# Minibinder design review: adenosylcobinamide kinase

The target is adenosylcobinamide kinase from Halomonadaceae.

Target sequence: MQSVIGGACSGRRQLAAQRFPCAGWHRLVKGEGAEECLAGHAGREVLVVDGIAAWLSAALAEIPDDDALRETWLRLLDGFVAAPCEAVLILDEMGRGIVPMDSAARRLRDHNGWLVQAAVERSRVAWYLRHGLFKQLK

Starting minibinder: MTKAEMRQAMRAIFAEYRPLIRAAQQAGDDPENFRLNEERWPRLEPYMDALPNYQVDAVVAENWVLAAQ

Modelled complex:
């Protein structure tokens, strides 16, 4: 599993396309698990998985318990680690800067930050992007 | 250092790497393209941290236009 992390318009998808020109691409659907995502891409060596932030936002709206929500996205990550292909996750940086937020926006930012940290820990390679510029984290 | 001086420092770094990255791209040398980007990042990072995001974006967009000529 690999991770590509950045904010909006940071160049994540362009980097993934450049590094993995023969990858399959999948945008997560609301409530989709790793098994459902992988089922459509049997025989792929590399799968770029997009839409994780939107997927998390939808899961947050349906799962009020923070421990249950955490276990839900940990299962997603562990499913991609166990995948027969190399999953490349497109991840959002949400918490850059100091911005006042309501409780729902704070909860999303916190869970996204924890998800990104867990994904990087599980990844063999991780990239970070700012302003269309990139570096390798691991 | 002023914000104008920081933007000028970024432009100088971009100008240094622009012909090298162009040559790597034209050769299809992805390892060299990636190496050059990795080398450039720590030199740009102090200015990316100190400047407002819209000013960093403007200098990067300027470099992209110059790289396309």
């Amino acid at each position: 599993m690999q991770s590509v992390i950045g904010g909006a318009c940071s160049g994540r998808r362009q980097l993934a396309a450049q590094r993995f020109p023969c990858a399959g691409w999948h945008r997560l659907v609301k409530g989709e698990g790793a098994e459902e995502c992988l089922a459509g891409h049997a025989g792929r060596e590399v799968l770029v998985v997009d839409g994780i932030a939107a997927w998390l936002s939808a899961a947050l709206a349906e799962i009020p318990d923070d421990d249950a929500l955490r276990e839900t996205w940990l299962r997603l990550l562990d499913g991609f680690v166990a995948a027969p292909c190399e999953a490349v996750l497109i991840l959002d940086e949400m918490g850059r800067g100091i911005v006042p937020m309501d409780s729902a926006a704070r909860r999303l930012r916190d869970h996204n930050g924890w998800l990104v940290q867990a994904a990087v820990e599980r990844s063999r390679v991780a990239w970070y992007l700012r302003h269309g510029l990139f570096k390798q984290l691991k | 250092m002023t914000k104008a001086e920081m933007r000028q420092a970024m432009r100088a770094i971009f100008a240094e790497y622009r012909p090298l990255i162009r040559a790597a791209q034209q050769a299809g040398d992805d390892p060299e393209n990636f190496r050059l980007n990795e080398e450039r990042w720590p030199r740009l990072e102090p200015y990316m941290d100190a400047l407002p995001n819209y000013q960093v974006d403007a200098v990067v967009a300027e470099n992209w236009v110059l790289a396309a000529q």

All structures and binding outcomes here are computed predictions, not measurements.

## Helix 2 and the target's 127–136 hairpin

Under W41K, in binder helix 2, the interface is predicted to become far weaker than that of the starting design, the first incumbent. W41 lies against target Y128, R130, L133, F134 and K135, whereas the lysine design finds no reliable binding mode. A flexible, charged chain probably cannot replace a broad ring spanning both strands.

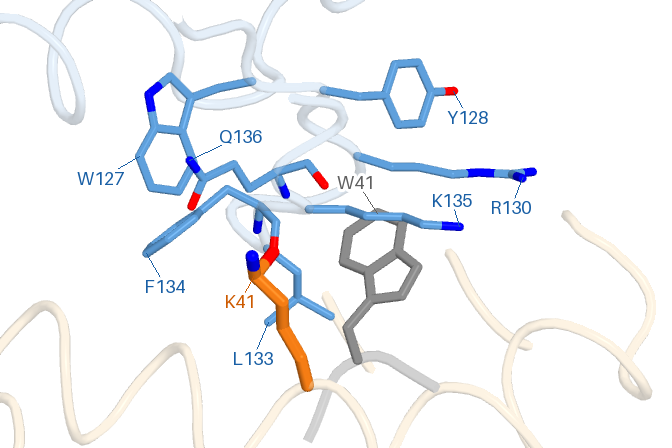
W41K near target Y128, R130 and L133–K135, with the old side chain gray, the new one orange and target residues blue. Here and below, any dashes link polar atoms that lie close in one sampled model; a bond that most other predictions lack is treated as absent in the text.

According to the prediction, W41D makes the binder far worse at holding the target. The complex is again poorly defined. Aspartate is likely too short and polar to cover the surface beneath the tryptophan.

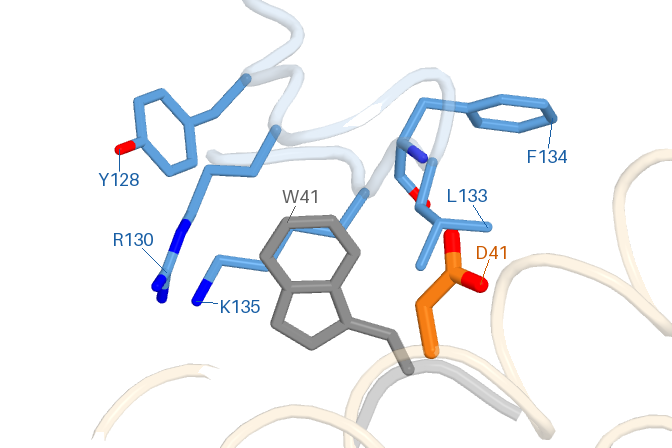
W41D, laid onto the incumbent's pose, with target Y128, R130 and L133–K135.

With M48W, computed affinity falls far below the incumbent's. Binder M48 rests against target R130, H131 and L133, and its backbone hydrogen-bonds to R130. The tryptophan design cannot be placed with confidence, suggesting too little room for a rigid ring beside the hairpin's turn.

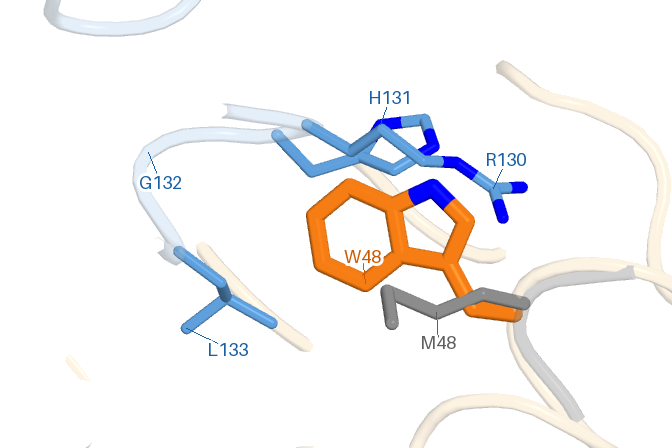
M48W, laid onto the incumbent's pose, with target R130–L133.

## Around target R130, H131 and L133

The N53D design, set against the incumbent, is predicted to bind about equally well. Asparagine and aspartate at this helix 3 position both contact target H131, so their similar shape may matter more than charge. The incumbent keeps N53.

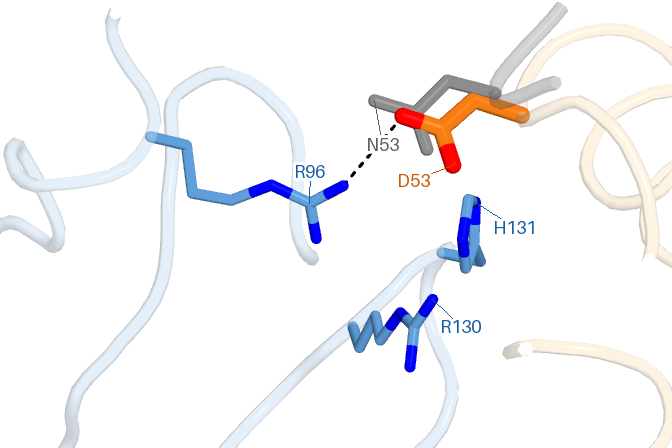
N53D with target R96, R130 and H131.

Against the incumbent, D49A loses heavily on predicted affinity. D49, in binder helix 2, forms salt bridges with target R96 and R130. Alanine cannot pair with either arginine, which probably explains why no dependable complex emerges.

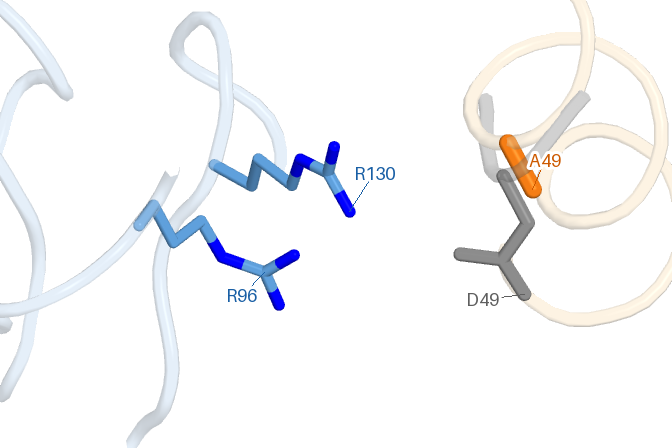
D49A with target R96 and R130.

Under V60A, the modelled interface becomes neither stronger nor weaker. V60, in binder helix 3, only grazes target H131 and L133, and alanine retains just the faint H131 contact. Binder L44 and W64 settle against target L133, perhaps compensating. V60 stays.

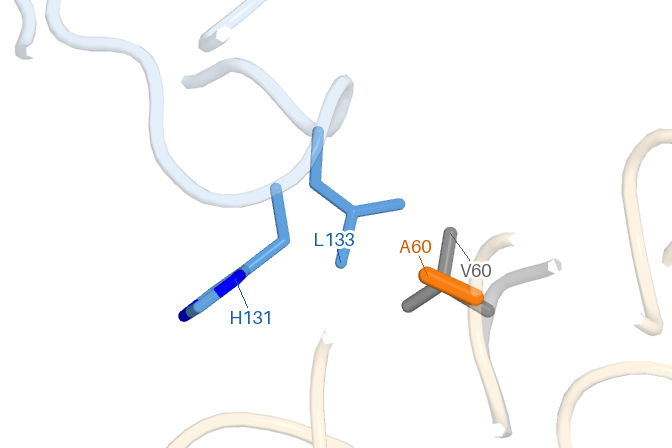
V60A with target H131 and L133.

## The edge beside target R19

F34I is predicted to make the binder far better at holding the target. F34, in binder helix 2, meets target L15, Q18, R19 and F134, while isoleucine sits against R19 and W127. Binder D30 gains a salt bridge to target R19, although binder M48 loses its contact with target L133. The smaller, branched side chain may fit this edge better and let the charges pair. This design becomes the incumbent.

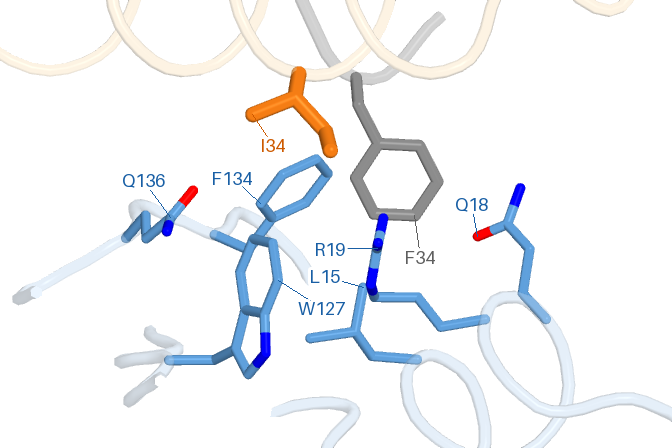
F34I with target L15, Q18, R19, W127 and F134.

## The hairpin's turn and flanking strands

With D57Y, in binder helix 3, expected affinity drops far below the new incumbent's. D57 hydrogen-bonds to target H131, and tyrosine merely leans on it. Binder M48 also trades its packing against target R130 for L133. Extra bulk seems a poor substitute for the hydrogen bond.

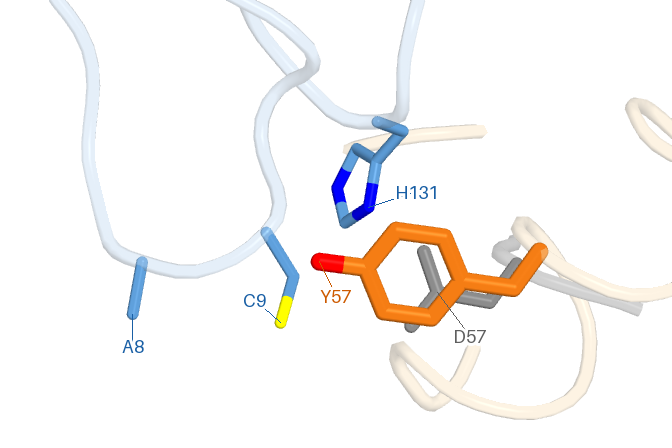
D57Y with target A8, C9 and H131.

The W41Y design is a weaker binder than the incumbent in the prediction. Tyrosine keeps target L133, F134 and K135 but no longer reaches Y128 or R130. Binder E38, M48 and V60 also lose packing against target K135, R130 and L133, respectively, though M48 regains L133. The smaller aromatic ring apparently does only part of tryptophan's job.

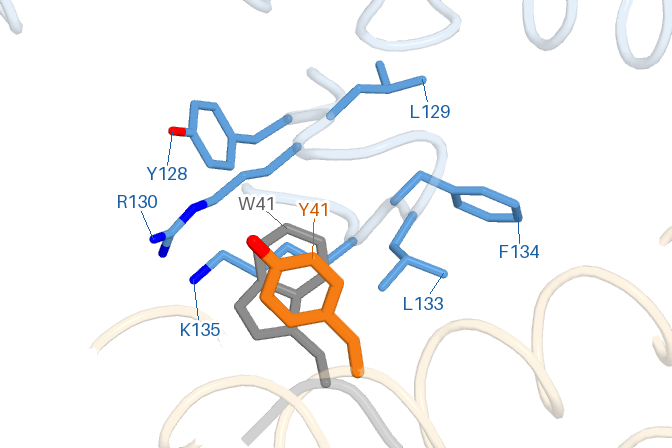
W41Y with target Y128–R130 and L133–K135.

Against the incumbent, L44G loses by a wide margin on computed affinity. L44, in binder helix 2, only brushes target L133, and glycine makes no lasting contact. So small a loss hardly explains the result; glycine may instead loosen the helix that carries binder W41 and M48.

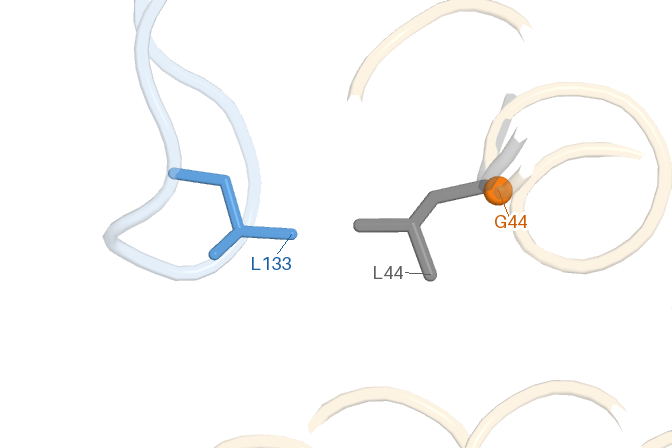
L44G with target L133.

Under D57P, the interface is expected to become far weaker. Proline touches target H131 but, like tyrosine, lacks aspartate's hydrogen bond to it. Binder N53 loses target H131 and binder V60 loses target L133, which binder M48 picks up. The missing bond is a likely cause, possibly compounded by distortion of helix 3.

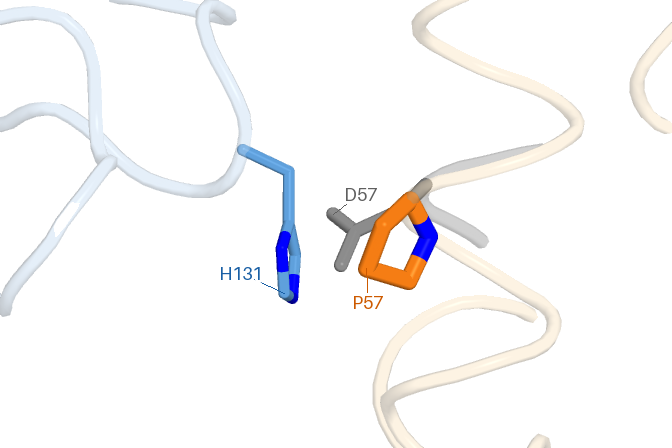
D57P with target H131.

According to the prediction, V56Y leaves the binder much worse at holding the target. V56, in binder helix 3, sits against target H131, while the tyrosine design has no convincing docked arrangement. The large ring probably crowds the turn.

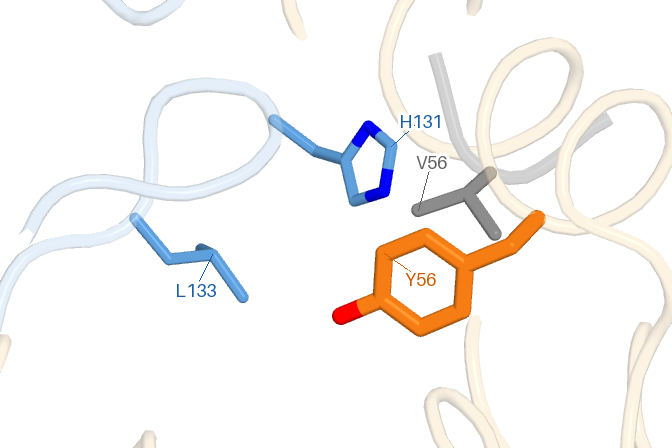
V56Y with target H131 and L133.

With L44P, modelled affinity decreases sharply relative to the incumbent. Proline skims target L133 much as leucine does, but binder M48 loses both its backbone hydrogen bond and its packing with target R130. M48 gains target L133 while binder V60 loses it. As with glycine, the likely problem is a disturbed helix 2.

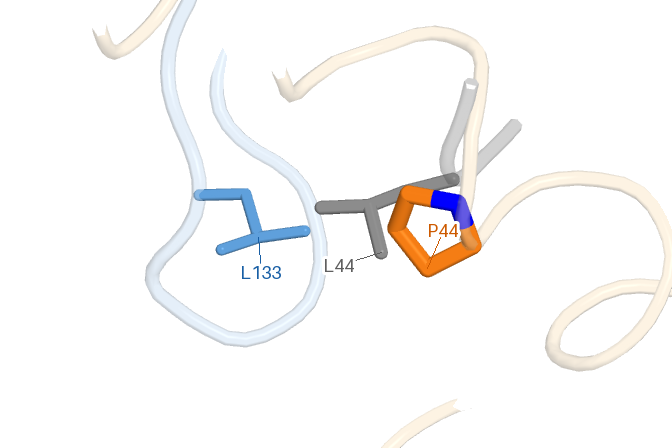
L44P with target L133.

The R40F design, set against the incumbent, is predicted to be a far weaker binder. R40, in binder helix 2, has only a glancing contact with target L133, yet phenylalanine leaves the binder's placement uncertain. The contacts do not explain this sensitivity.

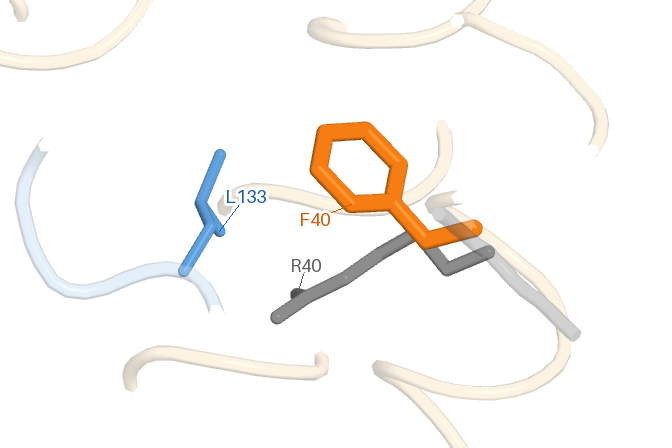
R40F with target L133.

Against the incumbent, V60F loses badly on predicted affinity. In this incumbent, binder V60 rests on target L133, and with phenylalanine no well-defined complex forms. Since alanine is tolerated in the starting design, the position appears to limit size more than it requires valine.

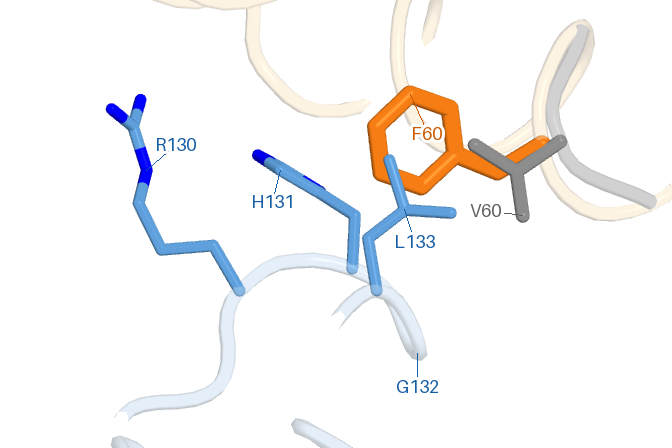
V60F, laid onto the incumbent's pose, with target R130–L133.

Under M48R, the computed interface becomes far weaker. Binder M48 lies against target R130 and H131, with a backbone hydrogen bond to R130, while the arginine design fails to dock reliably. Both arginine and tryptophan may be too large here, and arginine also brings positive charge close to target R130.

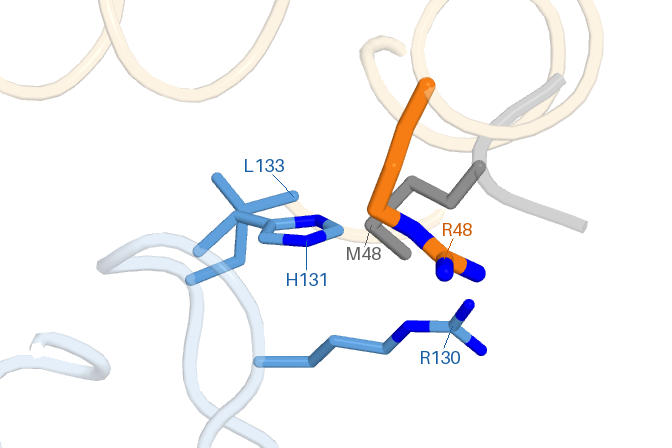
M48R with target R130, H131 and L133.

W64R is predicted to make the binder better at holding the target. W64, in binder helix 3, scarcely reaches target G132, and arginine lightly touches both H131 and G132. These faint contacts explain little, though a flexible, polar side chain may suit the rim better than a large hydrophobic ring. The incumbent now carries F34I+W64R.

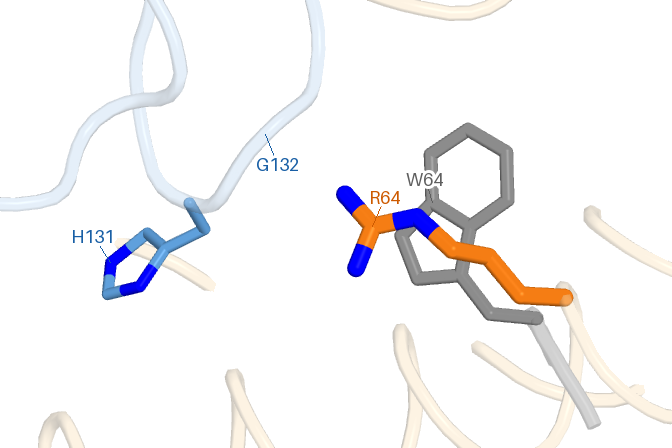
W64R with target H131 and G132.

## Helix 2 along target L133–Q136

With R40V, predicted affinity falls far below the incumbent's. Both side chains only graze target L133, but the interface shifts elsewhere. Binder Q25 gains target Q18, and binder N33 and I34 gain target F134, while binder N53 and V60 lose target H131 and L133, respectively. Taken with R40F, this suggests that arginine helps maintain the binder's shape or seating in a way these hydrophobic residues cannot.

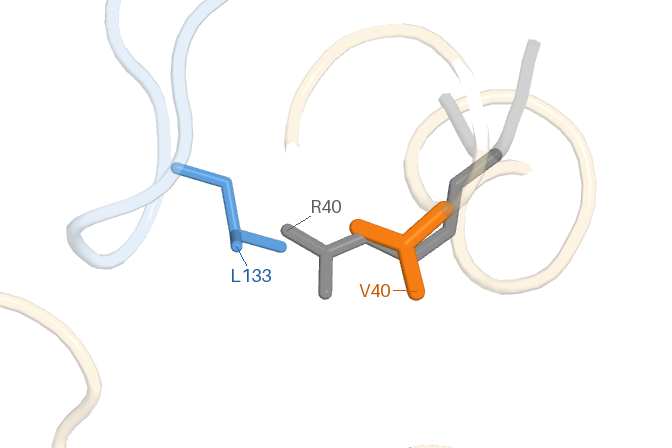
R40V with target L133.

The E38T design, set against the incumbent, is a stronger binder in the prediction. Binder E38 lies against target K135 and Q136 and hydrogen-bonds to the Q136 backbone. Threonine keeps that bond and the K135 contact but gives up the Q136 packing, and binder W41 now also reaches target L129. The shorter side chain may let helix 2 sit closer to the hairpin. The change is kept.

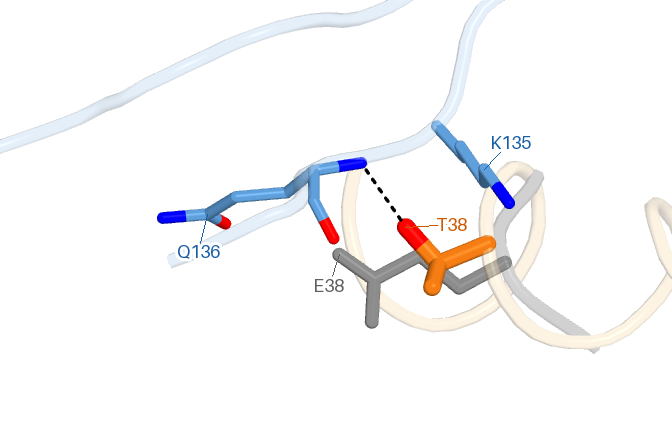
E38T with target K135 and Q136.

## The whole interface

The best design is F34I+E38T+W64R, predicted to bind far better than the start, with a confidently modelled interface. In this complex, binder I34 lies against target W127 and Q136, and binder R64 hydrogen-bonds to the backbone of target G132.

Final sequence: MTKAEMRQAMRAIFAEYRPLIRAAQQAGDDPENIRLNTERWPRLEPYMDALPNYQVDAVVAENRVLAAQ

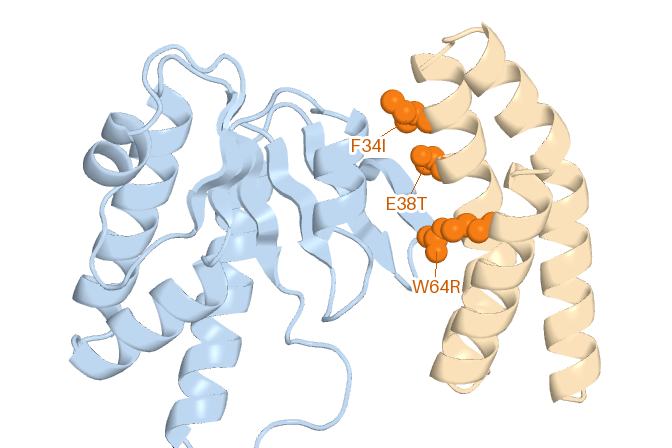
The final complex, with the target pale blue, the binder pale orange and the side chains changed by F34I+E38T+W64R as orange spheres.

The predictions favor a binder that covers the target's 127–136 hairpin and pairs with the nearby arginines. At the center, that means tryptophan at binder position 41 to span both strands, methionine at 48 beside the turn, and aspartate at 49 for target R96 and R130. Target H131 is best served by a hydrogen bond from binder D57 and a compact V56, with asparagine or aspartate at 53. Binder F14 and a small side chain at 60 sit by target L133.

At the edges, the predictions prefer isoleucine to phenylalanine at binder position 34, accompanied by a salt bridge from D30 to target R19. They also favor threonine at binder position 38 and arginine at 64, both able to hydrogen-bond to the target's backbone.

On the binder, they argue against smaller or charged residues at 41, added bulk at 48, 56 or 60, and removing the carboxylate at 49 or 57. They also disfavor hydrophobic replacements for R40 and helix breakers at 44: a position with little target contact is not necessarily free to change.